# Designing a minibinder for a tRNA methyltransferase

The target is tRNA (cytidine(34)-2'-O)-methyltransferase from Pseudomonadota.

Target sequence: MFHIVLVEPEIPPNTGNVIRLSANTGCTLHLIEPLGFSMDDRHMRRAGLDYHEYADVRRHADWATFLKAESPDPQRLFAFTTRGSHSMFDNAFAAGDWLVFGSETRGLPEALRETFPAPQRLRLPMVEGQRSLNLSNAVAVTVYEAWRQIQFSRPVP

Starting binder: QDDFDDFDDFLDDFDFDDFDDFEGFGYGDFPGYTFNDILLDLARFIKRNPGDEEAVAMMKELIRRVKEIRRDFLEAQQ

A model of the two together, with the target as the first chain:
């Protein structure tokens, strides 16, 4: 399906919602540390997650470690940022694409964001600043749009 | 103004206190991932920021896009 990458996520309910979205849609979820919360079973169960929902979540110590471990196609990595050059609705998505989101309070680190080519820096149509869409909703809209573009094909069981 | 009239019709169809009755099409039994939840959050943003015309216009466009995605999804399930 798609790969969802959360860079330094801070708010447990948002990440919990993305874990559930990934399980329900067959996307692979990657978390780039540091996290603003603990991923131990106690915290995950307190958030209302079943083990099978978060057991397959992939964690990486930093961006360089993620790139080494996952070897994503550099032309299929898309950053979602308020500073993106054009609307993500105008982008052509494909199966296996890497959808990269920043933290709730800081977005993507500037140094990381600038490593993406301009055509791969996408924006949801929203006003900059503190009026941005909630992280889990931004991820959900993006995944469903990308999935719509591939005609809602289901991942193989 | 024209987009505002369409949005008012959308808002009139939603009772925010009874949103749970709104038809959803989320995956599985997992709360918080239905298109109704996304549409409700967008509508709440507009209600809280009525004087921010640029933000309101952006959220109305997102509502239109989410409705389009929902329609195409329902057709694909047939």
């Amino acid at each position: 399906m798609f790969h969802i990458v959360l860079v330094e996520p801070e708010i447990p309910p948002n990440t919990g919602n993305v874990i559930r979205l990934s399980a329900n849609t067959g996307c692979t979820l990657h978390l780039i540390e540091p996290l603003g919360f603990s991923m131990d079973d106690r915290h995950m169960r307190r958030a209302g997650l079943d083990y099978h929902e978060y057991a397959d979540v992939r964690r990486h110590a930093d961006w360089a470690t993620f790139l080494k471990a996952e070897s994503p196609d550099p032309q299929r990595l898309f950053a979602f940022t308020t500073r993106g050059s054009h609307s993500m609705f105008d982008n052509a998505f494909a199966a296996g694409d890497w959808l990269v989101f920043g933290s709730e309070t800081r977005g993507l680190p500037e140094a990381l964001r600038e490593t993406f080519p301009a055509p791969q820096r996408l924006r949801l149509p929203m006003v900059e600043g503190q009026r941005s869409l909630n992280l889990s909703n931004a991820v959900a809209v993006t995944v469903y749009e990308a999935w719509r573009q591939i005609q809602f094909s289901r991942p193989v069981p | 103004q024209d987009d505002f009239d369409d949005f008012d019709d959308f808002l009139d169809d939603f009772d925010f206190d009874d949103f749970d009755d709104f038809e959803g099409f989320g995956y599985g039994d997992f709360p918080g991932y239905t298109f109704n939840d996304i549409l409700l959050d967008l509508a709440r943003f507009i209600k809280r920021n009525p004087g921010d015309e640029e933000a309101v216009a952006m959220m109305k466009e997102l509502i239109r896009r989410v409705k389009e995605i929902r329609r195409d999804f329902l057709e694909a399930q047939q």

All structures and outcomes here come from computational prediction rather than measurement, and real binding may differ.

## The faces of binder helices 3 and 4

The first design, F45I+R65L+F73P, scores far below the starting sequence, which serves as the parent. In the parent, F45 on helix 3 lies against target R131. On helix 4, R65 meets target F89, and F73 meets target W147 and F152. The variant cannot be placed reliably on the target. Proline disrupts helices, making F73P a suspect, but three contacts change at once.

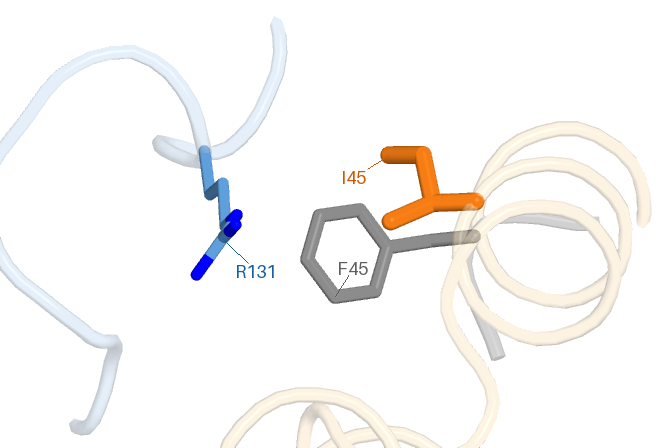
F45I is overlaid on the parent's pose near target R131, with the old side chain gray, the new one orange and target residues blue. In every panel, a dashed line is a polar contact in that particular model; only those that persist from model to model count as bonds in the text.

F73M alone is predicted to bind much more weakly. Methionine suits a helix and is hydrophobic, yet the model finds no dependable binding arrangement. A flexible chain is probably a poor replacement for a flat ring against the aromatic target residues W147 and F152.

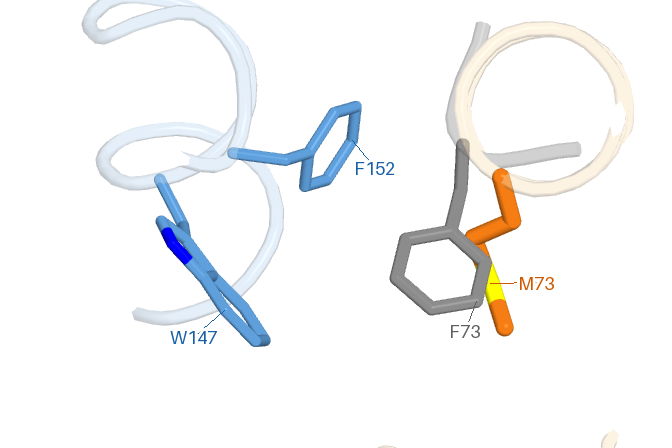
F73M is overlaid on the parent's pose beside target W147 and F152.

I38Q+A55D+L62F is expected to reduce affinity sharply. Binder I38 normally rests against target V141, A55 grazes target V127, and L62 contacts target F89 and P125. The substitutions bring polarity, charge and extra bulk, respectively, to these nonpolar contacts. With no trustworthy pose, their effects cannot be separated.

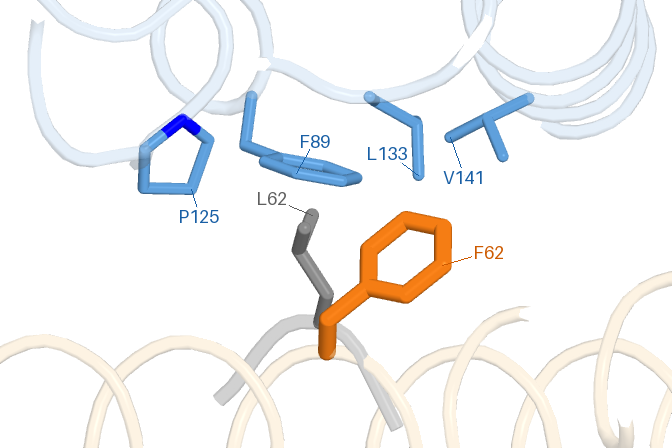
L62F is shown on the parent's pose among target F89, P125, L133 and V141.

Predicted binding is also far weaker with F73I, which leaves the complex unresolved. Isoleucine is strongly hydrophobic, but it is shorter than phenylalanine and branches close to the backbone. As with methionine, hydrophobicity alone seems insufficient beside target W147 and F152.

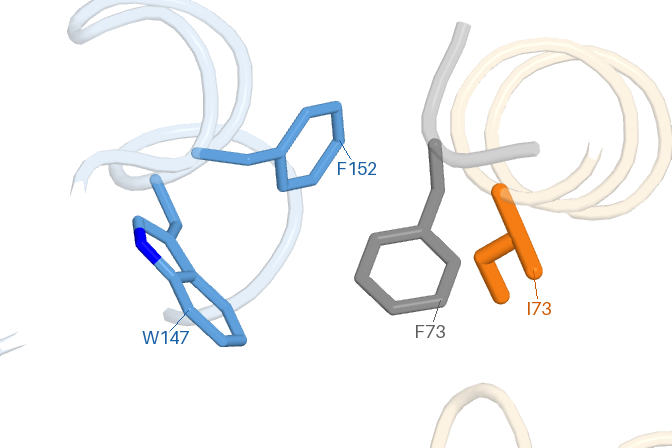
F73I is superimposed on the parent's pose next to target W147 and F152.

A55G+F73H scores far below the parent and again has no reliable placement. Histidine offers target W147 and F152 a ring, though a smaller and more polar one. Glycine removes the light contact with target V127 and may loosen helix 4. Either could matter, although the result fits a preference for a large nonpolar ring at binder position 73.

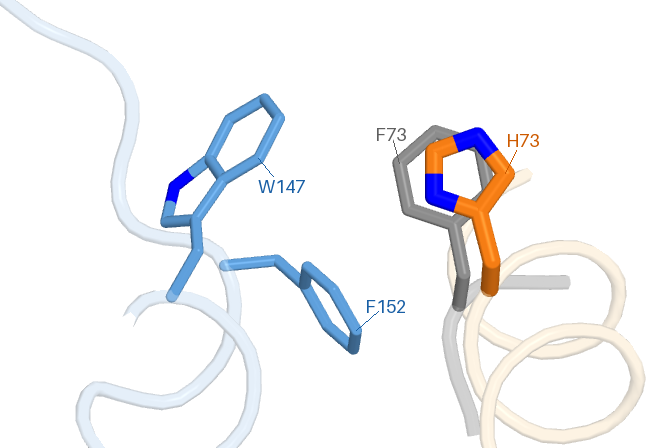
F73H is overlaid on the parent's pose with target W147 and F152.

I38A+L42I+F45H is predicted to be severely damaging. These helix 3 positions face target V141, L133 and R131, respectively, with L42 making only slight contact. Alanine removes bulk, isoleucine moves a branch toward the backbone, and histidine adds polarity. Together they may erode the helix's packing surface, but the pose is too uncertain to show how.

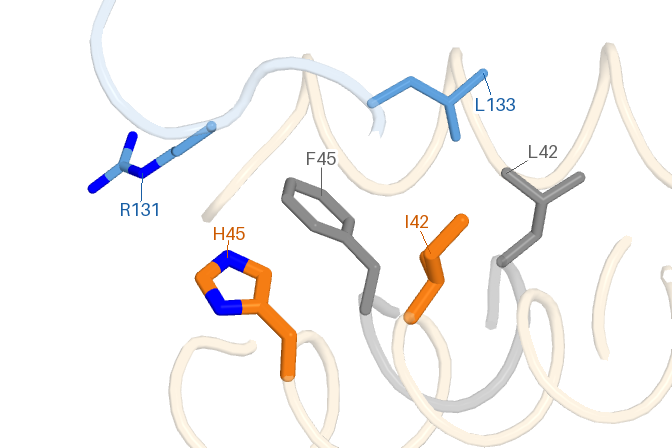
F45H and L42I are placed on the parent's pose near target R131 and L133.

L42Y by itself is expected to reduce affinity greatly, and no credible complex emerges. The original leucine only brushes target L133, but a light contact need not mean spare room. Tyrosine's ring and hydroxyl may be hard to accommodate in this nonpolar setting. The parent is still the starting sequence.

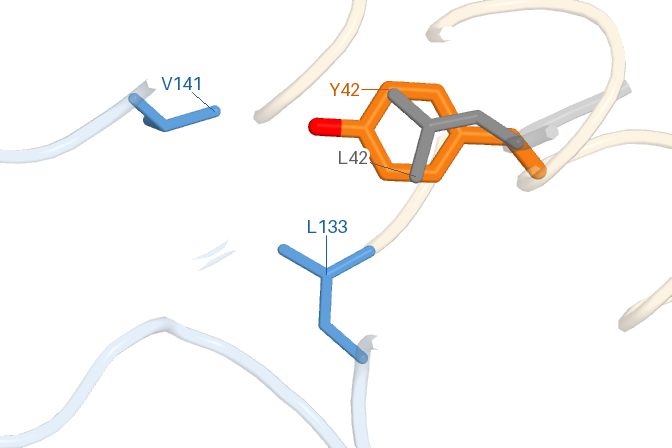
L42Y is overlaid on the parent's pose beside target L133 and V141.

## The binder loop and the region around target N137

F30D+R64A scores above the parent and replaces it. Loop residue F30 had leaned against target R20, whereas D30 has no lasting target contact. Position 64 on helix 4 has none before or after.

The binder shifts, and its Y33 stops packing against target N17. Binder Y27 now takes up that contact and gains backbone hydrogen bonds to target N17 and R20. The benefit may come from this reseating of the loop, though neither substitution can be credited alone.

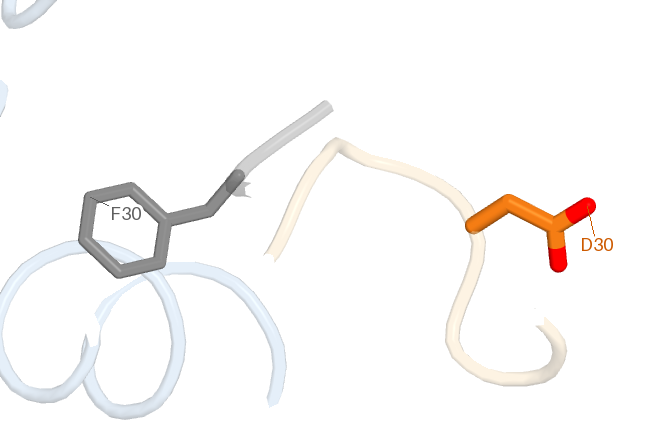
F30D is shown with the old binder overlaid on the new pose, with no target residue near enough to draw.

D20E+G32S+D41E is predicted to bind more tightly and is carried forward. Binder positions 20 and 32 make no consistent target contact in either form. On helix 3, D41 already touches target L133 and hydrogen bonds to target N137. E41 keeps both interactions, while also lying against target N134 and hydrogen bonding to its backbone. Glutamate's extra methylene plausibly supplies the reach, although the other substitutions could help through the binder's own structure.

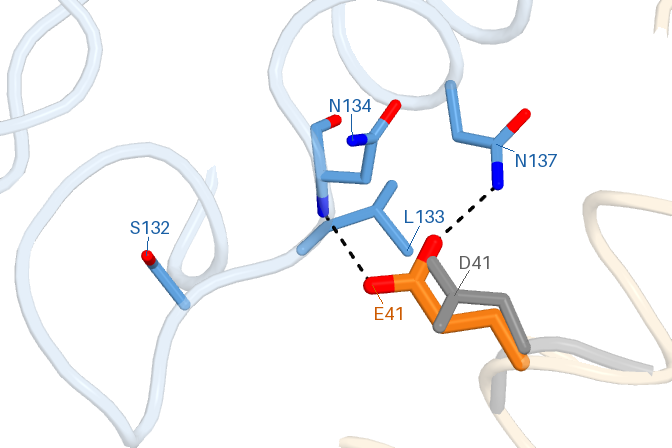
D41E is shown with target S132, L133, N134 and N137.

Y27D+R65K is expected to reduce affinity, so the parent stays. By now binder Y27 contacts target N17, R20, L21, S136 and A140, with hydrogen bonds to N17, S136 and N137. Aspartate keeps none of this, and neighbouring binder G28 loses its backbone hydrogen bond to target N24. Since K65 still meets target F89, the likelier cause is the loss of tyrosine, which combines a broad ring with a hydrogen-bonding tip.

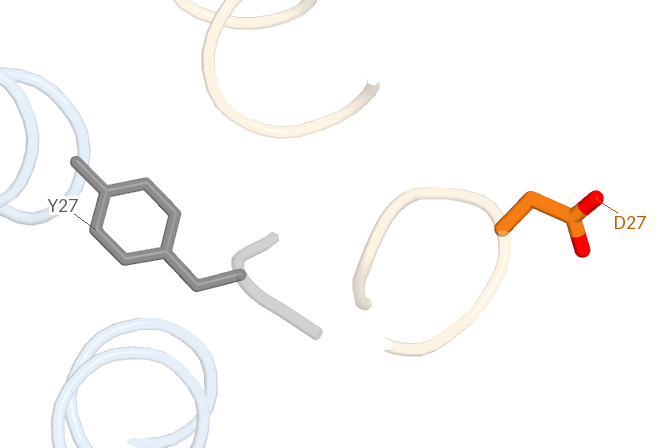
Y27D is shown with the old binder superimposed on the new pose, with no target residue close enough to appear.

With Y27M+L42F+R65E, predicted binding is much weaker and the pose becomes unreliable. Methionine cannot reproduce Y27's side-chain hydrogen bonding near target S136 and N137. Phenylalanine puts a ring beside target L133, as L42Y did, and glutamate reverses the charge next to target F89. Each is a plausible liability.

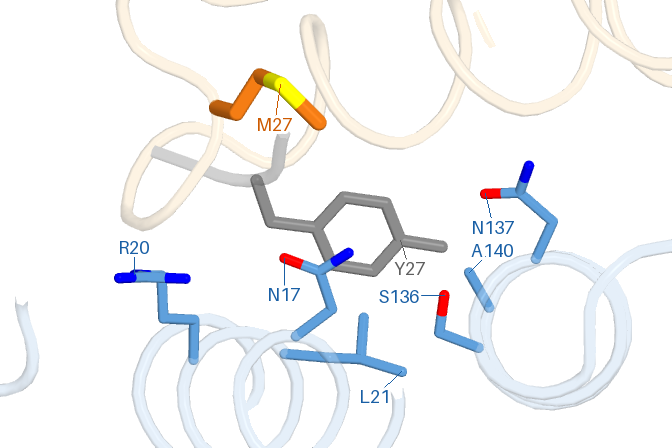
Y27M is overlaid on the parent's pose among target N17, R20, L21, S136, N137 and A140.

## The target loop from P125 to N134

E41I+M58Y+A76F scores far below the parent, without a dependable pose. Isoleucine cannot make binder E41's side-chain hydrogen bonds to target N134 and N137. On helix 4, bulky rings replace M58 beside target P125 and A76 beside target F152. Lost hydrogen bonds and crowding are both possible explanations.

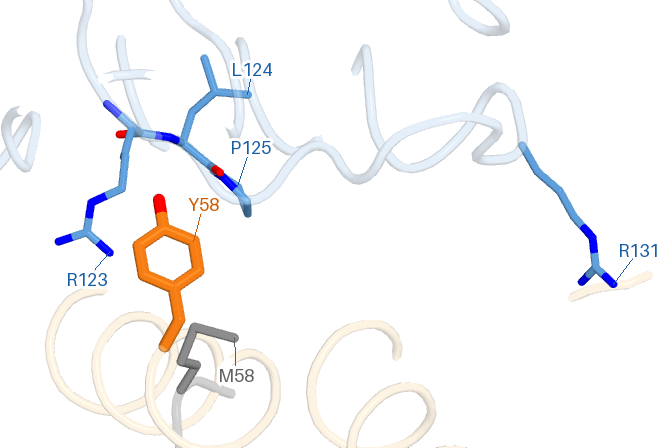
M58Y is shown near target R123, L124, P125 and R131.

M59T is predicted to be advantageous and joins the parent sequence. Methionine at this helix 4 position lies against target M126, while the smaller, more polar threonine only skims it. The contacts do not explain the gain, but they show that a design can score higher while giving up some packing.

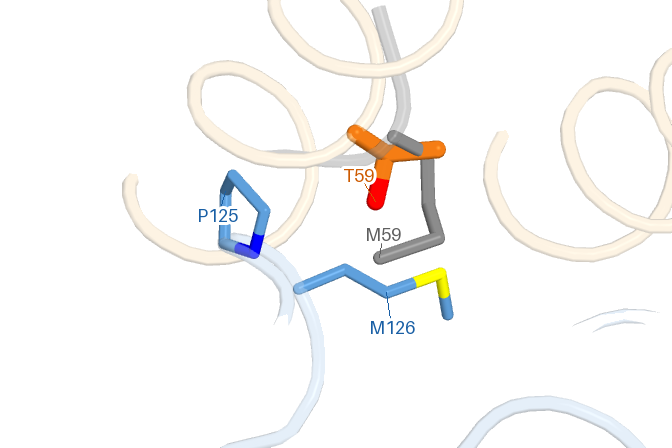
M59T is shown beside target P125 and M126.

F22H+E41K is predicted to bind far more weakly. Binder loop position 22 has no persistent target contact with either residue. K41 loses glutamate's hydrogen bonds and only grazes target S132, N134 and N137. The pose shifts, separating binder Y27 from target L21 and A140, and binder L62 from target M126. Charge reversal is the likely problem, since lysine's side chain cannot accept hydrogen bonds as a carboxylate does.

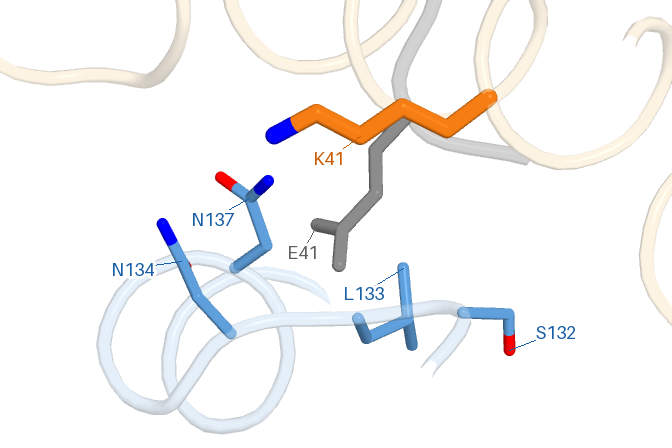
E41K is shown with target S132, L133, N134 and N137.

## Helix 3 along target N137 to Y144

P31A+T34A+I38V is predicted to be tolerated, scoring about level with the parent, which is retained. Binder A31 sits more firmly against target Y144 than proline did, A34 still brushes it, and V38 preserves isoleucine's contacts with target N137 and V141. Binder D30 gains a hydrogen bond to target N24, while Y27 loses its contacts with target N17 and L21. These gains and losses may cancel.

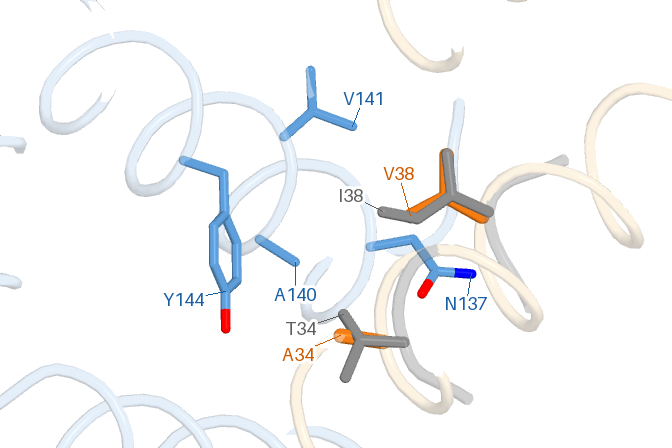
I38V and T34A are shown with target N137, A140, V141 and Y144.

D37S+E41D+L42I scores below the parent and is set aside. Binder S37 hydrogen bonds to target N137, which D37 scarcely reached. D41 keeps the hydrogen bonds to target N134 and N137 but no longer packs against N134. I42 loses leucine's contact with target M126 and retains only a slight one with L133.

Binder L62 also leaves target M126. Binder I38 gains contact with target A140, and binder F45 and N49 with target Q130, but these additions apparently fail to offset the poorer packing at positions 41 and 42.

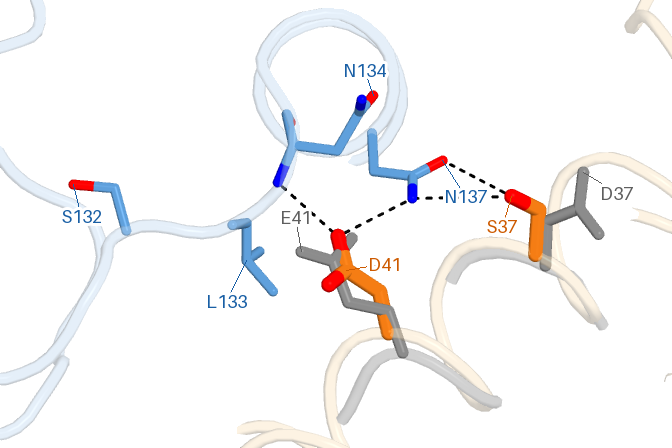
E41D and D37S are shown near target S132, L133, N134 and N137.

P31N+E41S+T59I is expected to reduce affinity substantially. Binder N31 gains a hydrogen bond to target Y144, but S41 keeps only a faint contact with target N137, and I59 has no regular partner. The binder shifts, and its Y27 leaves target N17 and L21. Those same Y27 losses were tolerated in P31A+T34A+I38V, so a stronger suspect is serine, which seems too short to replace E41's interactions.

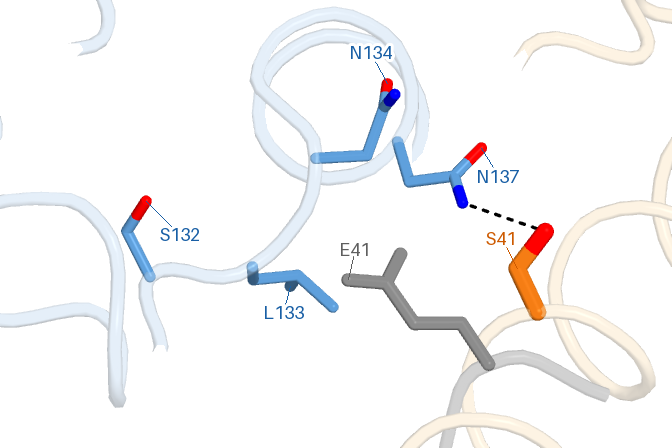
E41S is shown with target S132, L133, N134 and N137.

## Charged contacts along helix 4

M58K+R65K leaves predicted binding essentially unchanged, and the parent is kept. Binder position 58 trades nonpolar contact with target P125 and M126 for a salt bridge to target E128, apparently an even exchange. K65 maintains the contact with target F89. Its tolerance here supports the inference that losing tyrosine was the main fault in Y27D+R65K.

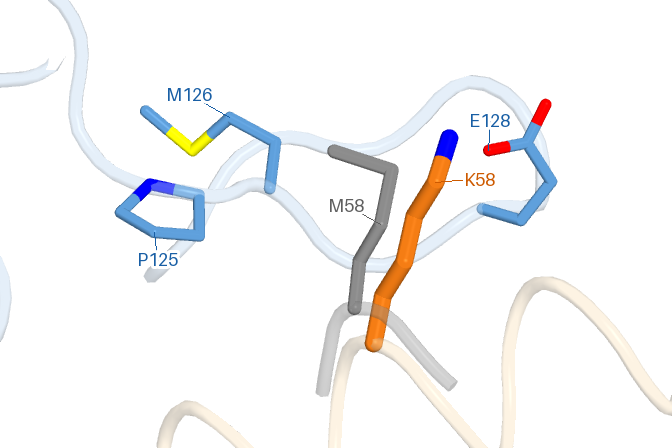
M58K is shown beside target P125, M126 and E128.

Y33R+D37S+D72A is expected to enhance affinity and becomes the parent. Binder position 33 has no stable target contact before or after. S37 again hydrogen bonds to target N137, and binder I38 again gains target A140, this time with E41 and L42 intact. A72 still lies against target R148 and F152 but gives up aspartate's salt bridge to R148, and binder I69 also loses contact with that arginine.

The new hydrogen bonds may help, as may alanine's preference for helices and the removal of negative charge from a very acidic binder. No design separates these possibilities.

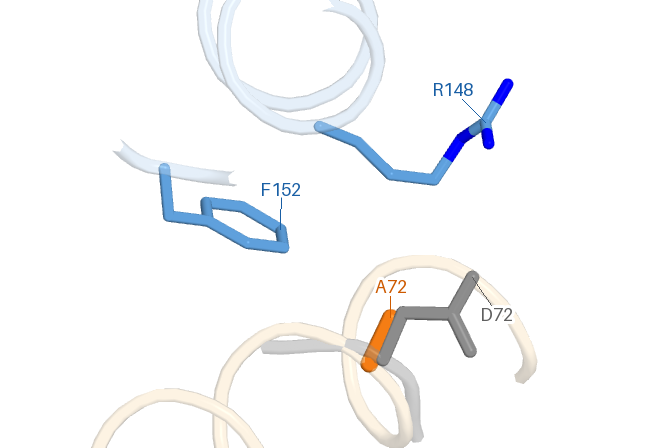
D72A is shown next to target R148 and F152.

## What the target wants from a binder

This last parent is the best design overall. It carries D20E+F30D+G32S+Y33R+D37S+D41E+M59T+R64A+D72A, scores far above the starting sequence, and has a confidently predicted interface.

Final binder: QDDFDDFDDFLDDFDFDDFEDFEGFGYGDDPSRTFNSILLELARFIKRNPGDEEAVAMTKELIARVKEIRRAFLEAQQ

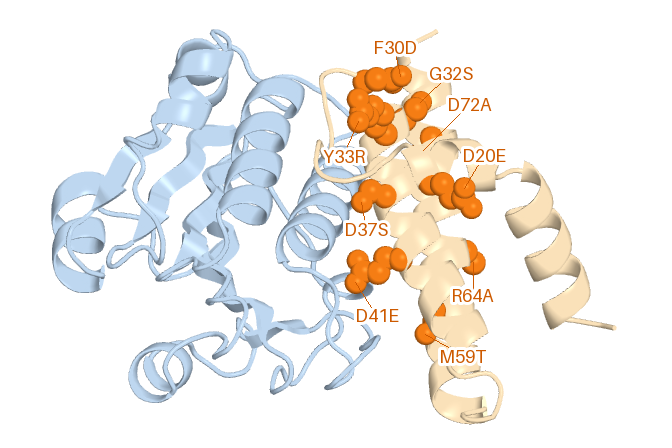
The whole final complex is shown with the target pale blue, the binder pale orange and side chains that differ from the start as orange spheres.

In the binder loop, the predictions favor tyrosine at 27, whose ring and polar groups engage target N17, L21, S136, N137 and A140. Binder G28 adds a backbone hydrogen bond to target N24, and binder D29 and D52 form salt bridges with target R20 and R131, respectively.

On helix 3, they favor glutamate at 41 to reach target L133, N134 and N137. Serine at 37 can add hydrogen bonds to N137. Position 38 suits isoleucine or valine against target V141, and position 42 does best as leucine. Binder F35 covers target Y144, though it was never varied.

On helix 4, the clearest predicted preference is phenylalanine at 73, against target Y144, W147 and F152. Binder L62, V66 and I69 line target F89, V141 and Y144, and the best design has small residues at 59, 72 and 76. Arginine or lysine fits position 65 beside target F89, while the salt bridge to target R148 appears dispensable.

The predictions argue against replacing binder F73 or Y27, putting an aromatic ring at 42, or removing the carboxylate at 41. The evidence for F73 and against tyrosine at 42 comes from single substitutions, while the advice on positions 27 and 41 is inferred from combined changes and their contacts.